Scientist: A cysteine in the classic Cys-Pro-Tyr-Cys redox motif marks this site on our target, a DSBA oxidoreductase from Bacteroidota.

The target is: MSLKPAVSKTDHIQGKKDSDIVIVEYGDYQCPYCGAAYPVLKEMMKKYGSKIQFVFRNFPLSEMHQYARPAAIAAEAAALQGKFWEMHDAIYENQEYLSEAFLLELAEKLELDPHQFNTDIKKLEVATKIDSDFESGIMSGVNGTPSLFVNGRKFNGSPEDLLQLMSEIAK

The starting nanobody, numbered sequentially rather than by an antibody scheme, is: EVQLVESGGGLVQPGGSLTLSCAASGFTGTFLVKAWYRQAPGKKRELVAFILSDGKIVYMDSVKGRFTISRDNAKNSVYLQMNSLRAEDTAVYYCAALPSNSYWFSWGQGTLVTVSS

The predicted pose of the binder on its target:
Amino acid sequence: MSLKPAVSKTDHIQGKKDSDIVIVEYGDYQCPYCGAAYPVLKEMMKKYGSKIQFVFRNFPLSEMHQYARPAAIAAEAAALQGKFWEMHDAIYENQEYLSEAFLLELAEKLELDPHQFNTDIKKLEVATKIDSDFESGIMSGVNGTPSLFVNGRKFNGSPEDLLQLMSEIAK
Amino acid sequence: EVQLVESGGGLVQPGGSLTLSCAASGFTGTFLVKAWYRQAPGKKRELVAFILSDGKIVYMDSVKGRFTISRDNAKNSVYLQMNSLRAEDTAVYYCAALPSNSYWFSWGQGTLVTVSS
């Protein structure tokens, strides 16, 4: 199956926005496998990010993970203040401490406007973005978290295999 | 270990109807997602419809208005009612589900639907 929809301006993008190499991750902020993938993908972006368009889409396993959806909401609310990736990184780097109170603490540490943040976490557009990402994951054939797509095709290797692939392409 | 078994596939004329069933075993809890996918000969597997644990249902545009997904949580089953069948609906139909205790979807073996005049 292929990625649906394709990456657009509504996605959170880091790296090279017009790159020939497009990587999409579907992830859950409370998933330990996504947490384990995070440092590998961070290293990949450190080494090869000038050649990679990297996108994260929400796939919260909300029946298993009490704080996966609250964390996704926090990251999307932070995006409305231009700090999606800062909140994204902070959540995974502190994955073991997740709670609604801790997510508010992260927002304060990132110097988000607290009134705006508390308003934004309740906005329909934040909930809609997360639901749209989840539905697009099902449409794209996400088989679990994390799921990685390279140029619209599902990547069946580990995050370490993806890092190795990027190192070979960069030669 | 979750096992999904599809049934109800077969040969049907254009304009006809068919009901697919999928029974889950080896797990009695909640499923976050129950879905039908299909794969036509020489084509990539594609989503048909899904139902979420909260009851939200989504259909692909190609089947909207003709197909109905439903579930029976007591029987751990999901169904696909297919009406107004067309030749392009010919495919192997797969049941897929995401159990609440799993990071990964489980898949059935598929059931063949042939729509032939």

Colleague: Every structure and effect on binding here is a model's prediction, not a measurement.

Scientist: What happens with the binder changes L32V, F50P, W104S and F105S?

Colleague: That design ranks far lower than the start, our baseline, and has no reliable pose. Originally, W104 and F105 in CDR3 cover the target's V142–G144 loop, F50 in CDR2 rests on its helical E135 and I138, and L32 in CDR1 meets its L61, E63 and F134. Shrinking all four probably removes too much packing.

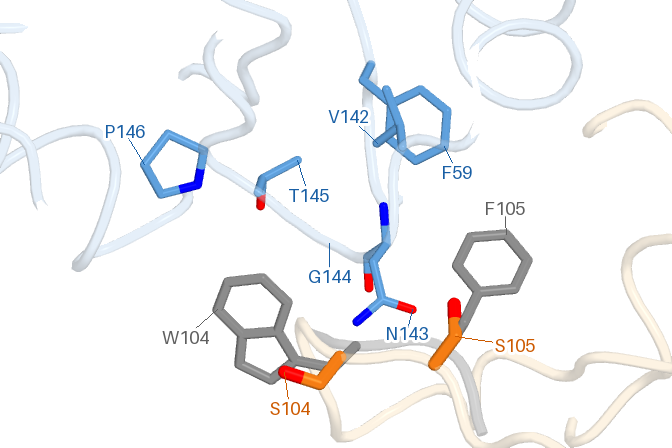
F105S and W104S are overlaid on the baseline pose near target V142–G144, with old side chains gray, new ones orange and target residues blue. Only one of the repeated predictions is pictured each time, with dashes for its possible hydrogen bonds; a bond that most other predictions lack is treated as absent in the text.

Scientist: And L32Q with Y103V?

Colleague: It ranks far lower, with no convincing placement. The baseline's Y103, in CDR3, nestles among target C31, P32, Y33, L61, M64 and H65, and shares a backbone hydrogen bond with T145. Valine cannot reach as far, though its effect is not separated from the glutamine's.

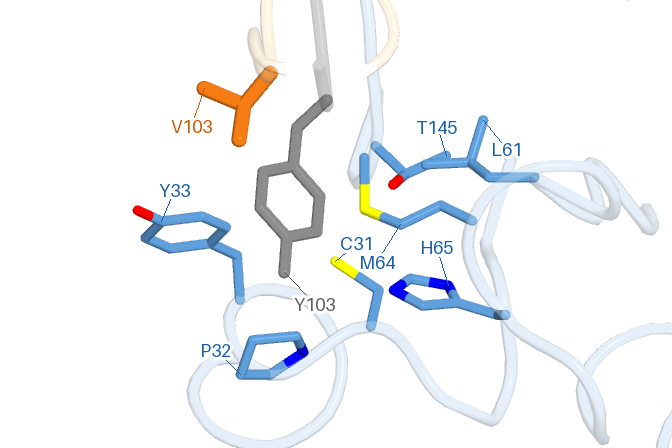
Y103V is overlaid on the baseline pose beside target C31, Y33 and H65.

Scientist: What about V33F, L52Q, V58L and S102A?

Colleague: Far lower, and its docking is uncertain. Binder L52, V58 and S102 only graze the target, whereas V33 sits against its F134 and I138. Phenylalanine may crowd that helix.

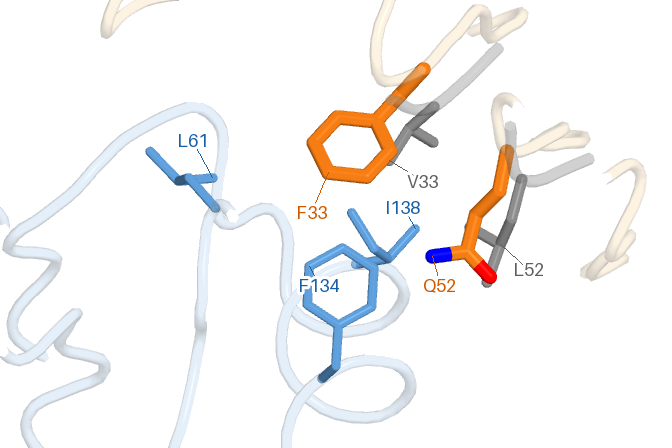
V33F and L52Q appear with target L61, F134 and I138.

Scientist: How do F50M, L52Y, Y103M and W104Q fare?

Colleague: They rank much lower, without a dependable pose. Three aromatic residues that touch the target become flexible chains, plausibly losing their broad, rigid fit. A new ring at peripheral position 52 does not rescue the design.

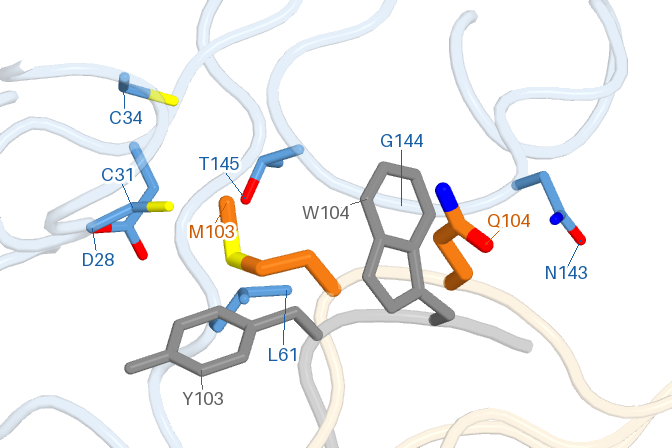
Y103M and W104Q are overlaid on the baseline pose near target C31, N143 and G144.

Scientist: Suppose we take L32V, L98F, S102G and F105L.

Colleague: The ranking falls far lower, and no clear pose emerges. Binder L98 and S102 make little contact, but L32 and F105 both lie against the target. Trimming those two could leave gaps, while glycine may loosen CDR3.

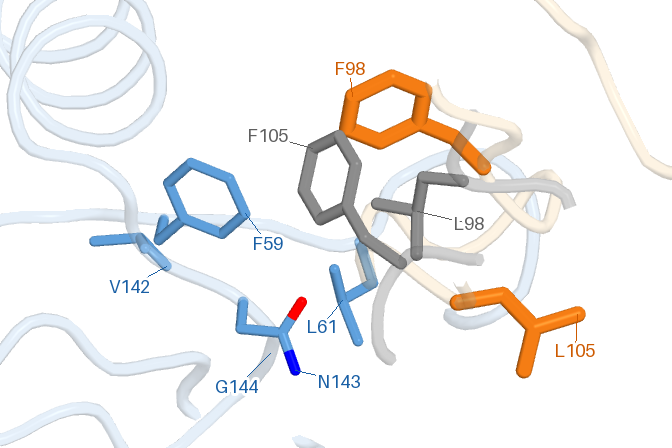
F105L and L98F are overlaid on the baseline pose by target F59, L61 and V142.

Scientist: What about just S102V and Y103M?

Colleague: This pair also ranks far lower and cannot be placed reliably. Methionine may fill the tyrosine's niche poorly, or branched valine may strain the loop where serine brushes target L61 and M64.

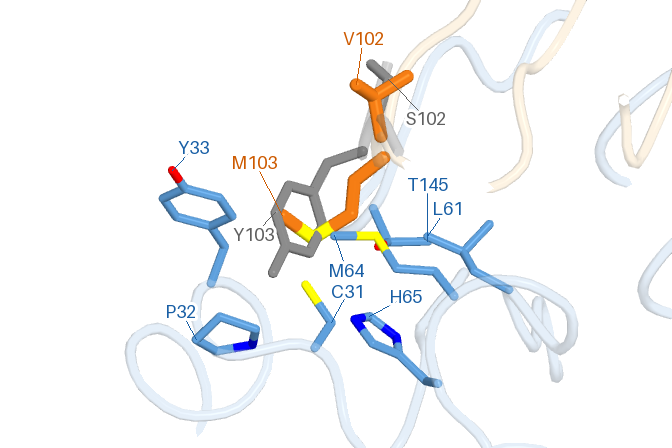
Y103M and S102V appear with target Y33, L61 and M64.

Scientist: And T30N, L32Y, Y103M and F105I?

Colleague: Much lower again, with no trustworthy new contacts to read. Binder T30 only skims target E63, so I suspect the two lost CDR3 rings or the added bulk at 32.

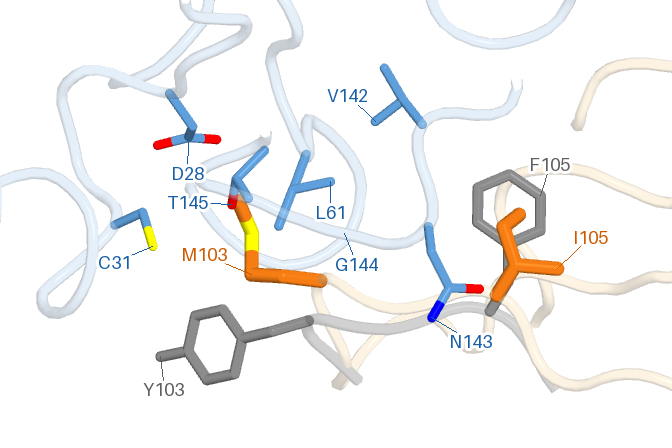
Y103M and F105I are overlaid on the baseline pose near target C31, V142 and N143.

Scientist: What do F50V and K56A do?

Colleague: They rank far lower, leaving the pose unresolved. In the baseline, K56 forms a salt bridge with target E135, which F50 also touches. Removing both charge and ring probably weakens CDR2's predicted hold on that helix.

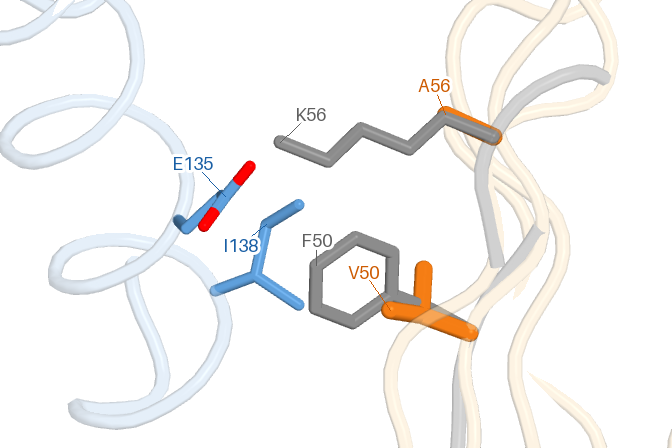
F50V and K56A are overlaid on the baseline pose against target E135 and I138.

Scientist: How about T30S, K34Q, D54S and Y103V?

Colleague: This design ranks higher and becomes the baseline, with all four changes kept. S30 hydrogen-bonds to target E63, while binder positions 34 and 54 make no lasting contact before or after. V103 retains target Y33, L61 and M64 but loses C31, P32, H65 and the T145 bond. The serine's bond may help, though no single change can take the credit.

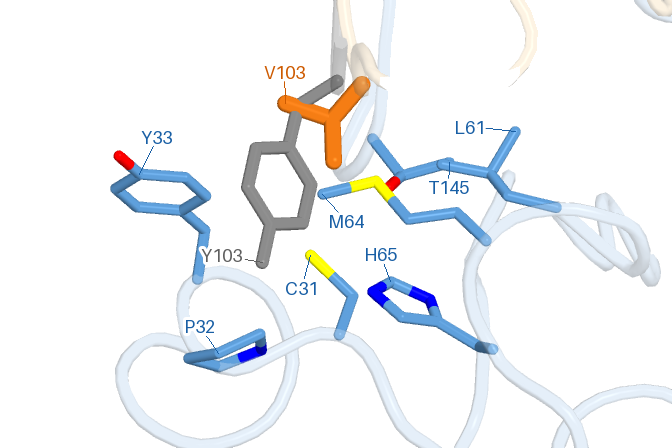
Y103V appears among target C31, Y33, L61 and M64.

Scientist: From there, what about L32Y and V103Y?

Colleague: That ranks far lower than the new baseline. Y103 regains target C31, P32 and H65 but leaves L61. Y32 bonds to the target backbone at L61, E63 and M64, yet no longer touches F134, and binder S30 and S53 both lose their bonds to E63. The large ring at 32 may disrupt that polar network.

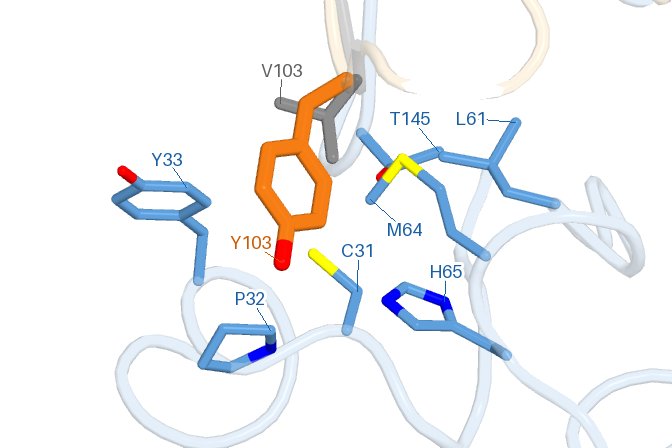
V103Y appears with target C31, P32, Y33 and H65.

Scientist: And V58R with V103D?

Colleague: It ranks far lower. R58 gains a salt bridge to target E135, and D103 touches the same residues as valine, so contacts alone don't explain the drop. Burying a charge against target Y33, L61 and M64 is a plausible cost.

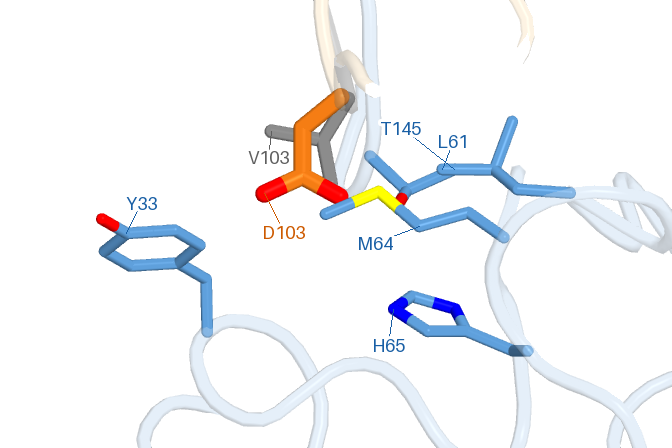
V103D appears beside target Y33, L61 and M64.

Scientist: What comes of V33Y and F50L?

Colleague: A much lower rank, with no settled pose. Binder V33 and F50 both lean on target I138. Enlarging one and shrinking the other probably spoils their shared fit around it.

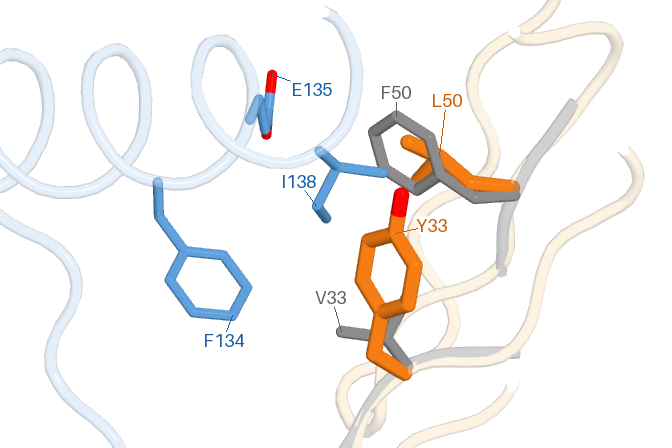
V33Y and F50L are overlaid on the baseline pose by target F134, E135 and I138.

Scientist: Consider L32A, V33L, F50L and F105Y.

Colleague: Together they rank far lower, and placement is uncertain. Three changes reshape the surface facing the target helix. The fourth adds a hydroxyl where F105 meets target F59, V142 and N143, possibly a poor match for the two nonpolar side chains there.

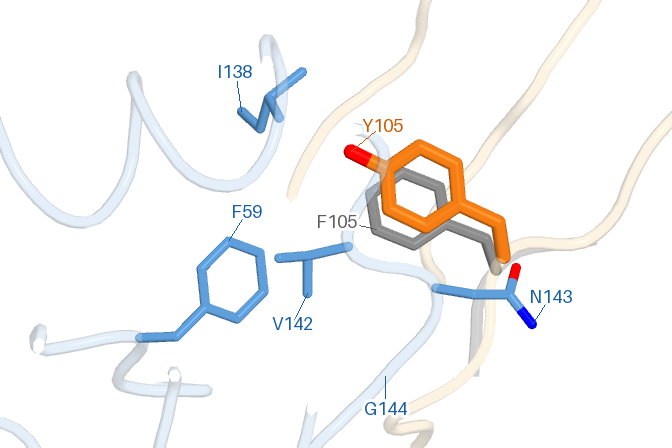
F105Y is overlaid on the baseline pose near target F59, V142 and N143.

Scientist: What about L32Q and V103Y?

Colleague: That design ranks far higher, and both changes enter the baseline. Q32 keeps leucine's packing partners and adds hydrogen bonds to the target backbone at P60, S62 and E63, plus the S62 side chain. Y103 recovers target C31, P32 and H65 while retaining L61.

This design differs from the one with L32Y and V103Y only at 32, so glutamine clearly beats tyrosine there, perhaps because its slim amide can donate and accept bonds without crowding. Yet L32Q with Y103V ranks far lower on the starting sequence, so its value seems to depend on context.

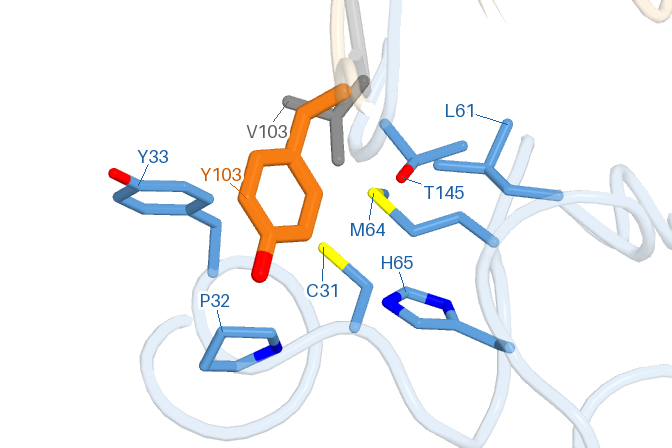
V103Y is shown amid target C31, P32, L61 and H65.

Scientist: And Y103L with F105T?

Colleague: Against that baseline, they rank far lower. L103 gives up target C31, P32 and H65. T105 keeps the backbone bond to target N143 and adds another, but loses F59 and V142. Binder K44 also gains a bond to target S2. The extra bonds apparently cannot replace the aromatic packing.

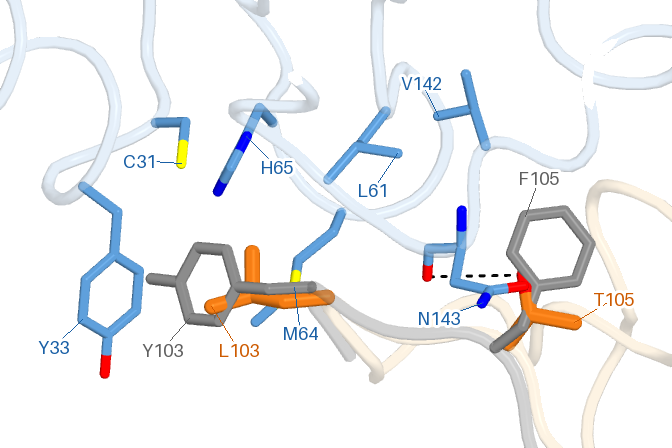
Y103L and F105T appear with target C31, Y33, V142 and N143.

Scientist: Which design is best overall?

Colleague: The one carrying T30S, L32Q, K34Q and D54S, with Y103 restored. It ranks far higher than the start, and its interface is confidently predicted.

Its sequence is: EVQLVESGGGLVQPGGSLTLSCAASGFTGSFQVQAWYRQAPGKKRELVAFILSSGKIVYMDSVKGRFTISRDNAKNSVYLQMNSLRAEDTAVYYCAALPSNSYWFSWGQGTLVTVSS

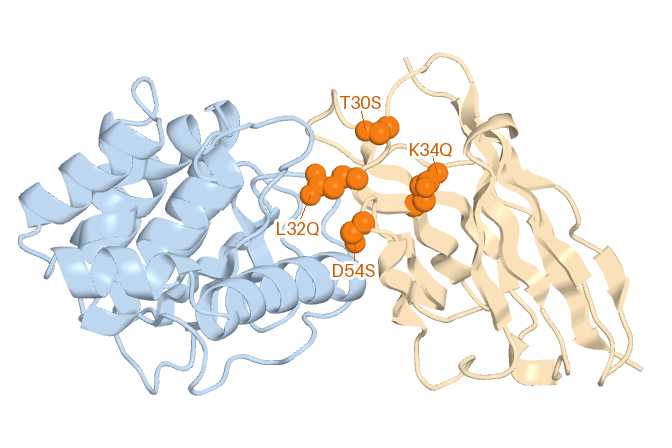
The whole complex shows the target in pale blue and the binder in pale orange, with side chains that differ from the start as orange spheres.

Scientist: So what does this target want from a binder?

Colleague: The predictions favor slim hydrogen-bonding side chains along the target's P60–E63 loop, supplied by binder Q32, S30 and S53. They favor pairing these with CDR3 aromatics: Y103 beside the target's C31, and W104 and F105 along its V142–G144 loop. Around target I138, the best design keeps compact V33, aromatic F50 and the framework's Y37, L47 and M60, with K56 answering target E135.

They disfavor bulky rings at binder 32 or 33, a negative charge at 103, and smaller replacements for F50 or F105. Those lessons come mostly from combined changes, but they suggest that new polar contacts pay off when the surrounding packing survives.